# Substitutions in an antibody Fv against a YpoC-like domain-containing protein

Target, YpoC-like domain-containing protein from *Pontibacillus yanchengensis*: MYSIDSIDTWKKERDYIASLYKSRQNQKASSCMEKHIIGFIQSLYQLNEREYRDDASIHKDIEGFQYKPMNTVDRLTFIDHSKQHYHAYIQLDELYESLEKQFAKAKVLKKKDQS

Starting Fv, VH then VL, each numbered sequentially along its own chain: VH: QVQLQQSGPGLVKPSGTLSLTCAVSGASIDRYYDWSWVRQSPGRGLEWIGGIYYTGTTEYSPSLKSRVTMSVDQPKNQFSLHLTSVTAADTAVYYCARRFPSIPYWGQGTLVTVSS VL: DIQLTQSPSSLSVSVGDRVTITCRASQAIYFSLAWYQQKPGKAPKLLLYAGDILKSGVPSRFSGSGSGTDFTLTISSLQPEDFATYYCQHSDLRVFFGGGTKVEIK

Predicted complex (target, then binder):
């Protein structure tokens, strides 16, 4: 439900979120960003065939993941603590782009293993 | 699994200092998560006291900030609360907590009574 | 500076009832609202966050709705284990809690 849906939801909403920062509505942008940060984490877990639980030890789990963007934990930490600033938006957009590429990579490798 | 284990005295004299420690297991304090203290009393309900972020940055409730300090002992994987100049109004159950998403982890709670 | 006002302050209900609890913020908080369940002698338990996202392991009879300033927690069919006090919470840099809604057996 959330793997592809979260990426698609980000793509639909990212321009609106950018406009919130441009119009100095940073608290509203930060609230929207919080939801998409959670969506990213849920999708990353699903990509690695793990159920995301809100009591998870995200740092330890992601260290073991086969499919992940480079430096995921450090980048998520920066984004979460900088949500009021436009730079966090830029970094989250790059993470979602990388996540989509990881989904494509996983799909190709999974087909090779099954053949 | 993440566990938050609280320790500290449950009785404090008026005008004294309330000191509590939260030991964290199953996760490291030095990454991603922010660490908070929340208290609860029959008359005031749930009240956030403050939090310390992994960078060492702190944020305190405005009503308490003149009396509150928080610290991290990273080698021991612990964080602490100090509340000075306590009165009977500070009698409450105190919880340590880990934030994200929202507050999914809470310590067991420590009843702290301020009484002569 | 954000005040969260819950209503009602208490409810008397029966098993199987649909329960609705509201939380109103003094200024717009958009999607940044969580709901907690608390039983006597226990720490609060997170139910929902970001307005409508169900915490893993929480039964699907719990749901959240709303955005902006007005938010609702719904229990579609109350179960015996759902008698508890419910709190809303907003956080950004600082954390704010509602006053609670006690759900009691009729």
């Amino acid at each position: 439900m959330y793997s592809i849906d979260s990426i698609d939801t980000w793509k639909k909403e990212r321009d609106y979120i950018a406009s919130l920062y441009k119009s100095r509505q940073n608290q509203k942008a930060s609230s929207c960003m919080e939801k998409h940060i959670i969506g990213f984490i849920q999708s990353l877990y699903q990509l690695n065939e793990r159920e995301y639980r809100d009591d998870a030890s995200i740092h330890k789990d992601i260290e073991g993941f086969q499919y992940k963007p480079m430096n995921t934990v450090d980048r998520l930490t920066f984004i979460d603590h900088s949500k009021q600033h436009y730079h966090a938006y830029i970094q989250l957009d790059e993470l979602y782009e990388s996540l989509e590429k990881q989904f494509a990579k996983a799909k190709v490798l999974k087909k090779k293993d099954q053949s | 699994q993440v566990q938050l284990q609280q320790s500290g005295p449950g009785l404090v004299k008026p005008s004294g200092t309330l000191s509590l420690t939260c030991a964290v297991s199953g996760a490291s304090i030095d990454r991603y998560y922010d660490w908070s203290w929340v208290r609860q009393s029959p008359g005031r309900g749930l009240e956030w006291i403050g939090g310390i972020y992994y960078t060492g940055t702190t944020e305190y409730s405005p009503s308490l900030k003149s009396r509150v300090t928080m610290s991290v002992d990273q080698p021991k994987n612990q964080f602490s609360l100090h509340l000075t100049s306590v009165t009977a109004a500070d009698t409450a159950v105190y919880y340590c907590a880990r934030r994200f998403p929202s507050i999914p982890y809470w310590g067991q709670g420590t009843l702290v009574t301020v009484s002569s | 500076d954000i005040q969260l006002t819950q209503s009602p302050s208490s409810l008397s209900v029966s098993v199987g009832d649909r329960v609705t609890i509201t939380c109103r913020a003094s200024q717009a908080i958009y999607f940044s609202l969580a709901w907690y369940q608390q039983k006597p002698g226990k720490a609060p338990k997170l139910l929902l966050y970001a307005g409508d996202i169900l915490k893993s392991g929480v039964p699907s009879r719990f749901s959240g709705s709303g955005s902006g300033t007005d938010f609702t927690l719904t229990i579609s069919s109350l179960q015996p284990e759902d008698f508890a006090t419910y709190y809303c919470q907003h956080s950004d840099l600082r954390v704010f809690f509602g006053g609670g809604t006690k759900v009691e057996i009729k």

Every structure and every effect reported here is computed, not measured: each effect rests on how favourably a predicted model of the complex rates its own interface.

## VH Y32R

This variant replaces Y32 in CDR-H1 of VH, an aromatic residue that packs against L76 and T77 of the target, with arginine. Should Y32R be adopted, the target is predicted to be held more weakly, so the parent sequence keeps Y32. The model gives R32 no reliable position, so its contacts cannot explain the drop. What is certain is that a flexible, charged chain takes the place of an aromatic ring that had neighbours to pack against.

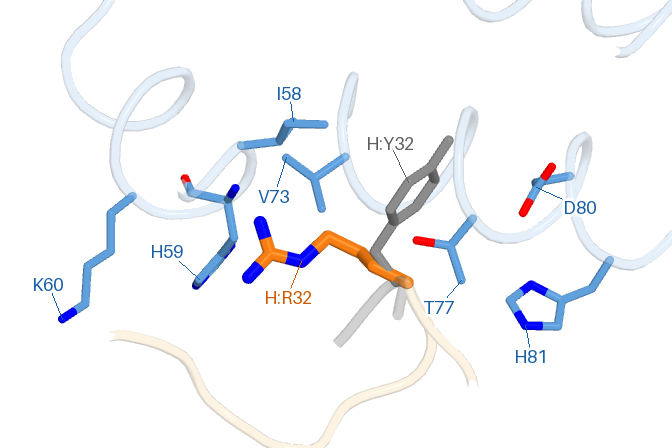
Close-up of VH Y32R laid onto the parent's pose, with the old side chain in gray, the new one in orange and target residues including V73, T77 and H81 in blue. These views use one predicted model apiece and draw its polar contacts as dashes; some don't hold up in repeat predictions, and the text doesn't count them.

## VH Y32R with VH P101L

The same Y32R substitution returns, now joined by P101L in CDR-H3. In the parent sequence, Y32 packs on the target's L76 and T77, and P101 packs on its D54. If the pair is introduced, the predicted verdict for binding is a large improvement, and both substitutions enter the parent sequence.

The modelled pose shifts. R32 now forms salt bridges with the target's E63 and D74 and packs on V73, while L101 packs on I41, L76 and D80. VH Y33 also gains a hydrogen bond to H59. A likely reason is that arginine's positive charge suits two acidic residues, while leucine offers more greasy surface than proline. Since Y32R alone is predicted to lose, the gain depends on L101 being present; P101L is never tried alone.

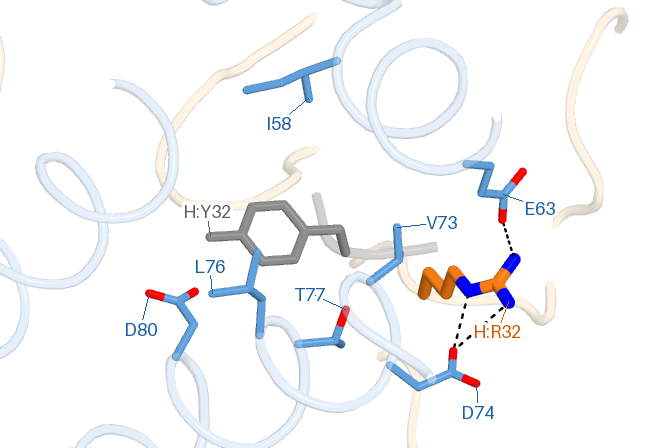
Close-up of VH Y32R in the double variant, with target residues E63, V73, D74 and L76 among those drawn.

## VH Y54K with VH L101S

Two VH positions change here. Y54, in CDR-H2, packs on T77 and H81 of the target; L101, in CDR-H3, packs on I41, L76 and D80. The Y54K/L101S variant is compared with the parent sequence, and its predicted binding is judged far worse. The parent sequence is unchanged.

The whole pose differs. K54 forms a salt bridge with the target's E94, and S101 makes a hydrogen bond from its backbone to D74 while touching T77 and F78. Small, polar serine probably cannot replace leucine's greasy contacts, but with two substitutions and a new pose the blame cannot be divided.

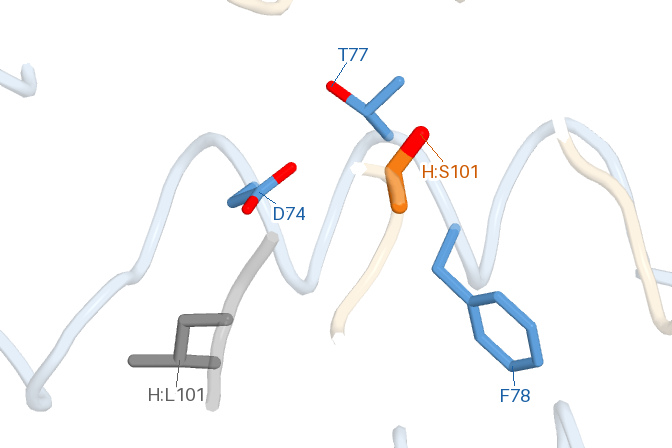
Close-up of VH L101S, with the old binder laid onto the new pose and target residues D74, T77 and F78 drawn.

## VH Y54F with VL Y30L

Y54 of VH again packs on the target's T77 and H81. Y30, in CDR-L1 of VL, packs on Q27 and K28. Should Y54F and Y30L be adopted together, the target is expected to be held more weakly, and both tyrosines stay.

F54 keeps its neighbours and adds F78, whereas L30 gives up Q27 and touches K28 and S31. VL F31 also loses its packing on S31. The loss of an aromatic ring at VL 30 may matter, as may the loss of a tyrosine hydroxyl at either site; the pair does not tell them apart.

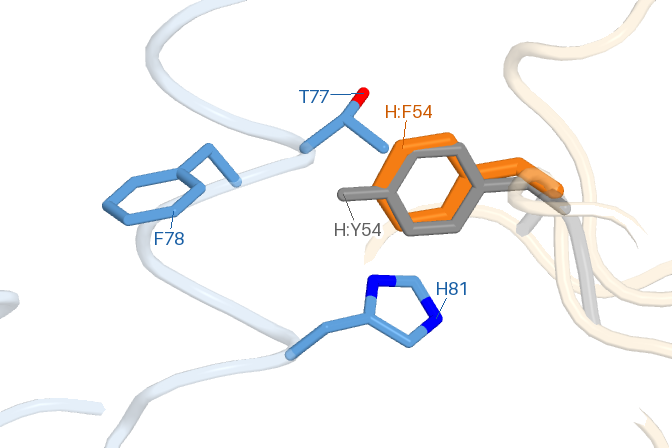
Close-up of VH Y54F, with target residues T77, F78 and H81 drawn.

## VH I103F

I103 sits in CDR-H3 and packs on D54 and D55, in a loop of the target. If I103F is introduced, the predicted verdict for binding is improvement, and F103 joins the parent sequence.

The new side chain keeps both aspartate contacts and extends to I58. Phenylalanine's larger, flat greasy surface plausibly accounts for the gain, and as this is a single substitution, the effect belongs to it.

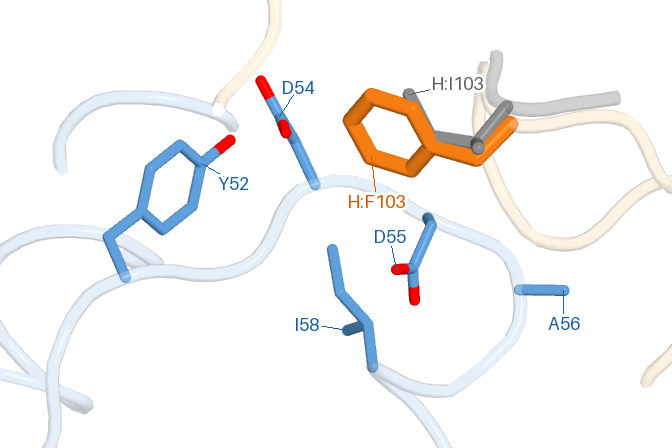
Close-up of VH I103F, with target residues D54, D55 and I58 among those drawn.

## VH R32S

This substitution tests the arginine now in CDR-H1, which forms salt bridges with the target's E63 and D74 and packs on V73. The R32S variant is set against the parent sequence, and its binding is predicted to be far worse. R32 stays.

S32 only packs on H59 and makes a backbone hydrogen bond to T77. The neighbouring VH R31 picks up a salt bridge with E63, yet this does not make up the difference. The likely reason is simple: serine is short and uncharged, so it cannot pair with the acidic residues.

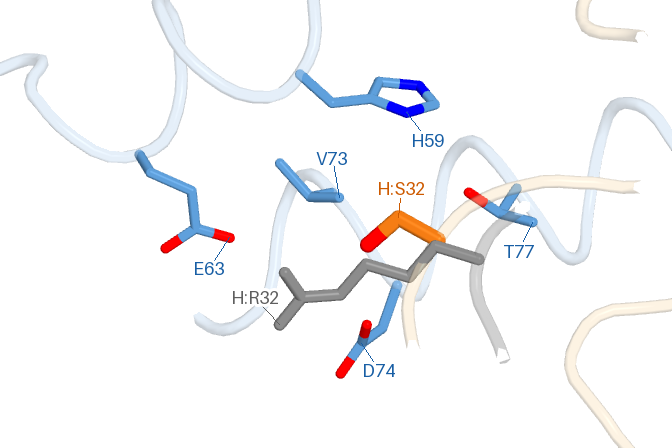
Close-up of VH R32S, with target residues H59, E63, V73, D74 and T77 drawn.

## VH Y54L with VH L101I

Y54 packs on the target's T77 and H81, and L101 now packs on L76 and D80. Should Y54L and L101I be adopted, the target is predicted to be held much more weakly, so the parent sequence stands.

L54 has no lasting contact with the target, and I101 turns to E34 and I38 instead of L76 and D80. Leucine lacks the aromatic ring of tyrosine, which may explain the empty site at 54. Isoleucine is as greasy as leucine but branched differently, so shape may count at 101, though the two effects remain tangled.

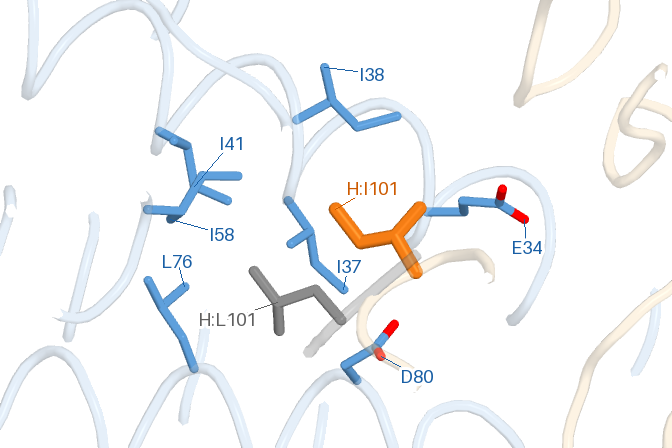
Close-up of VH L101I, with target residues E34, I38, L76 and D80 among those drawn.

## VL Y49F with VL L54P

Y49 is a framework residue of VL that packs on the target's I38 and D54 and hydrogen-bonds to Y52 and D54. L54, in CDR-L2, makes only marginal contact with D54. If both substitutions are introduced, the predicted verdict for binding is severe impairment, and neither is kept.

F49 retains only I38, and P54 touches nothing steadily. Phenylalanine lacks the hydroxyl that tyrosine uses for hydrogen bonding, a probable part of the loss. VL S56 also loses its backbone hydrogen bond to D54, and proline's effect on the loop cannot be excluded.

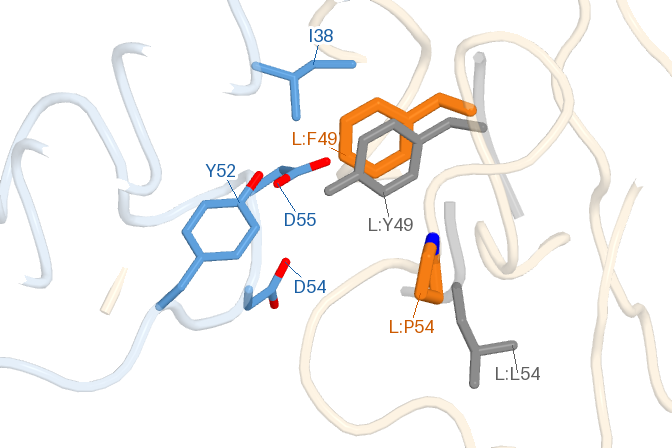
Close-up of VL Y49F and L54P, with target residues I38, Y52, D54 and D55 drawn.

## VH Y54K

Here Y54K stands alone, replacing the CDR-H2 tyrosine that packs on the target's T77 and H81. The variant is weighed against the parent sequence, and its binding is predicted to be worse. Y54 remains.

K54 finds no steady partner on the target. Lysine's flexible charged chain is a poor substitute for an aromatic ring in a packing role, which is the likely reason.

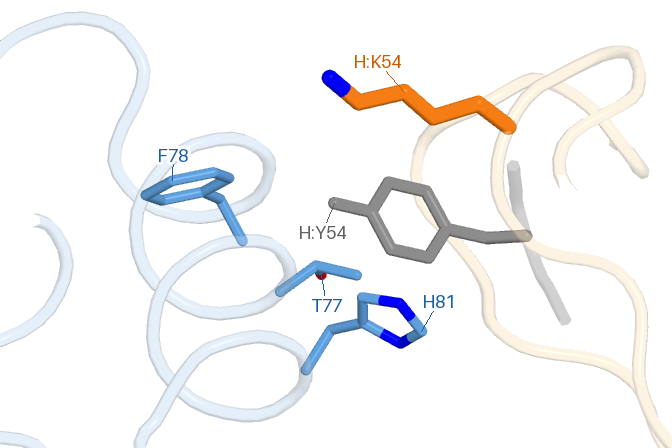
Close-up of VH Y54K, with target residues T77, F78 and H81 drawn.

## VH Y54L with VH L101F

Y54 packs on T77 and H81 of the target, and L101 on L76 and D80. Should Y54L and L101F be adopted, the target is expected to be held much more weakly, and the parent sequence is unchanged.

The model places neither new side chain reliably, so there are no contacts from which to argue. Phenylalanine may be too large for the site that leucine occupies, but the simultaneous loss of Y54 prevents a firm reading.

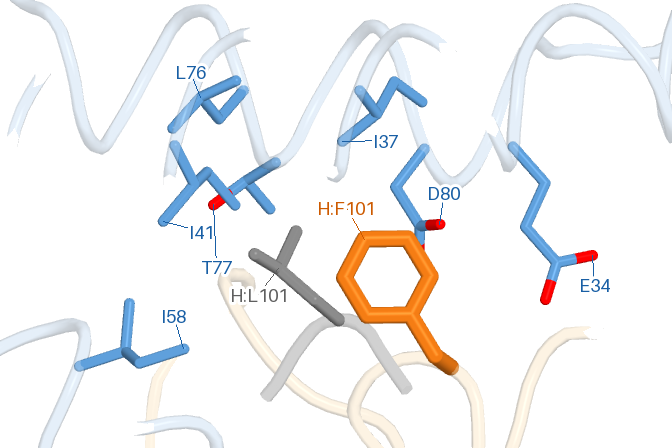
Close-up of VH L101F laid onto the parent's pose, with target residues I41, L76 and D80 among those drawn.

## VH F100V

F100, in CDR-H3, packs on I58, H59 and V73 of the target. If F100V is introduced, the predicted verdict for binding is severe impairment, and F100 stays.

No dependable pose emerges for V100. Valine is greasy too, but much smaller and without a ring, so it probably cannot cover the same three residues.

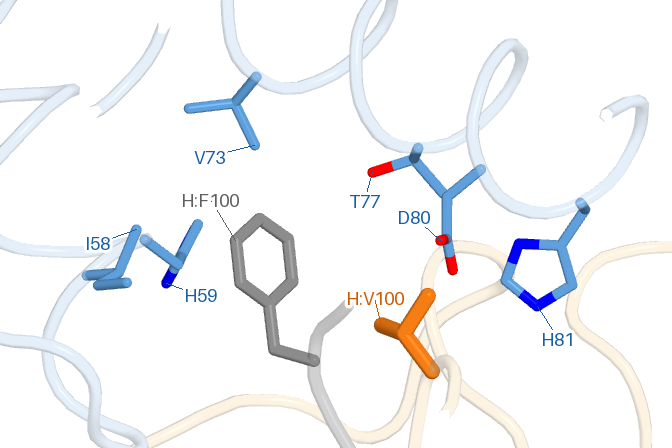
Close-up of VH F100V laid onto the parent's pose, with target residues I58, H59 and V73 among those drawn.

## VH F100L with VH F103I

Both CDR-H3 phenylalanines change: F100, which packs on the target's I58, H59 and V73, and F103, which packs on D54, D55 and I58. The variant is compared with the parent sequence, and its binding is predicted to be far worse. Both phenylalanines remain.

L100 keeps only H59, and I103 only D54. Less aromatic surface is the likely common cause. F103I undoes the earlier I103F gain, so some loss is expected from it; the size of the drop hints that F100L adds to it.

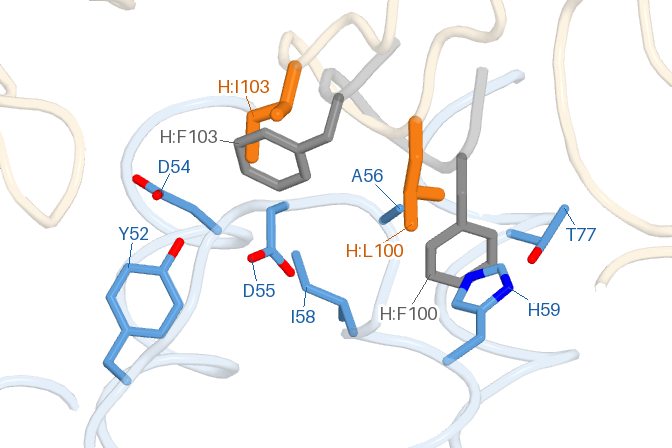
Close-up of VH F100L and F103I, with target residues D54, D55, I58 and H59 among those drawn.

## VL A50W

A50, in CDR-L2, packs on the target's K35 and makes a hydrogen bond to it through its own backbone. Should A50W be adopted, the target is predicted to be held much more weakly, and A50 stays.

The model cannot settle W50 into a trustworthy position. Tryptophan is far bulkier than alanine, so crowding where the backbone lies close to the target is a reasonable inference.

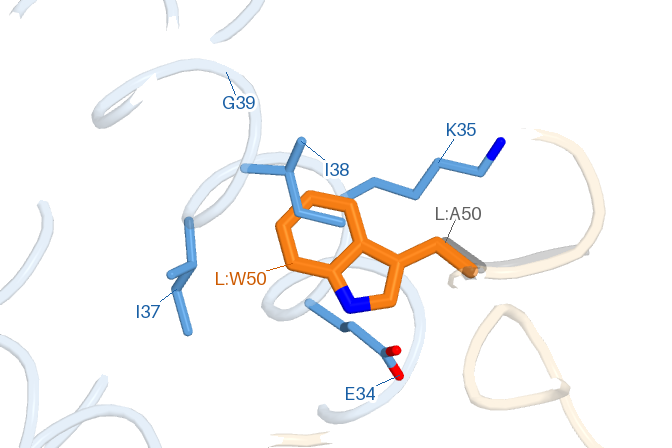
Close-up of VL A50W laid onto the parent's pose, with target residues K35 and I38 among those drawn.

## VL Y30F with VL F31N

Two neighbours in CDR-L1 change: Y30, which packs on Q27 and K28 of the target, and F31, which packs on S31 and K35. If both substitutions are introduced, the predicted verdict for binding is impairment, and the parent sequence keeps both residues.

F30 and N31 touch the same target residues as before, and VL I29 even gains a backbone hydrogen bond to S31. The contacts therefore do not explain the loss. Asparagine's smaller, polar side chain may pack less well than phenylalanine, but this remains a guess.

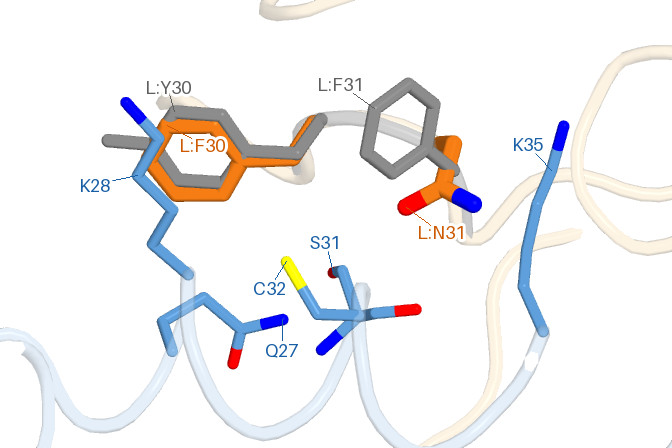
Close-up of VL Y30F and F31N, with target residues Q27, K28, S31 and K35 among those drawn.

## VH R32Y with VH D34S

Both positions lie in CDR-H1. R32 forms salt bridges with the target's E63 and D74 and packs on V73; D34 hydrogen-bonds to H81 and packs on it. The R32Y/D34S variant is assessed against the parent sequence, and its binding is predicted to be far worse. Neither substitution is kept.

The pose shifts, Y32 contacts only T77, and S34 has no steady contact. Loss of the arginine's charge is a likely contributor, as is loss of D34's link to H81, but their shares are unknown.

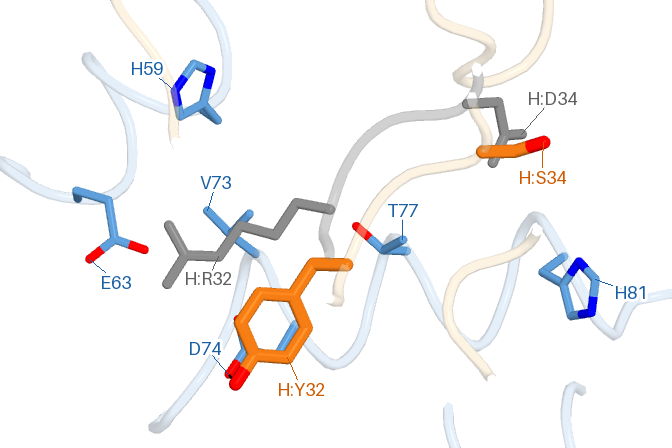
Close-up of VH R32Y and D34S, with target residues E63, D74 and H81 among those drawn.

## The best design

The best design overall carries three VH substitutions, Y32R, P101L and I103F, with VL unchanged. It is predicted to bind far better than the starting Fv.

Final Fv, VH then VL: VH: QVQLQQSGPGLVKPSGTLSLTCAVSGASIDRRYDWSWVRQSPGRGLEWIGGIYYTGTTEYSPSLKSRVTMSVDQPKNQFSLHLTSVTAADTAVYYCARRFLSFPYWGQGTLVTVSS VL: DIQLTQSPSSLSVSVGDRVTITCRASQAIYFSLAWYQQKPGKAPKLLLYAGDILKSGVPSRFSGSGSGTDFTLTISSLQPEDFATYYCQHSDLRVFFGGGTKVEIK

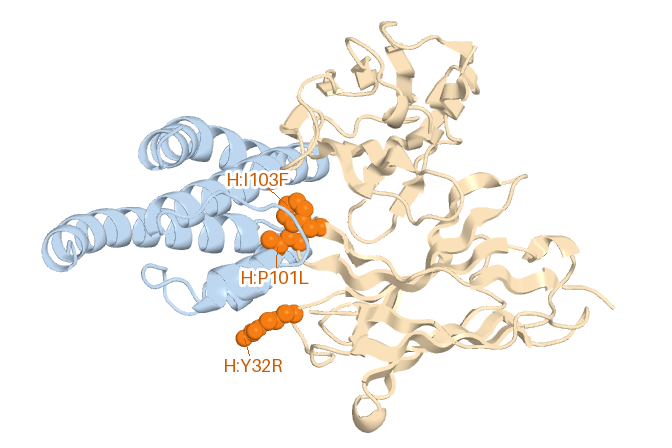
The whole final complex, with the target in pale blue, the binder in pale orange and the side chains that differ from the start as orange spheres.

## What this target wants from a binder

The predictions favor a positive charge at VH 32, facing the target's E63 and D74. Serine loses heavily there, and so does tyrosine when paired with D34S. Arginine has its own condition: it is predicted to help only once L101 replaces P101.

CDR-H3 needs greasy side chains of the right size. Phenylalanine is favored at 100, where valine fails alone, and at 103, where it beats isoleucine. Leucine is the best residue tried at 101, though serine, isoleucine and phenylalanine were tested there only alongside changes at Y54.

At VH 54, tyrosine packing on T77 and H81 is worth keeping. Lysine alone weakens predicted binding; phenylalanine and leucine also lose, but only in pairs. D34, which reaches H81, is best left in place, with the same caution.

On VL, A50 should stay small beside K35. Y49, with its hydrogen bonds to Y52 and D54, and the aromatic pair Y30 and F31 also look worth retaining, though each was changed only in company. Above all, the predictions advise against trimming the CDR-H3 aromatics, removing the charge at VH 32 or forcing bulk into VL 50.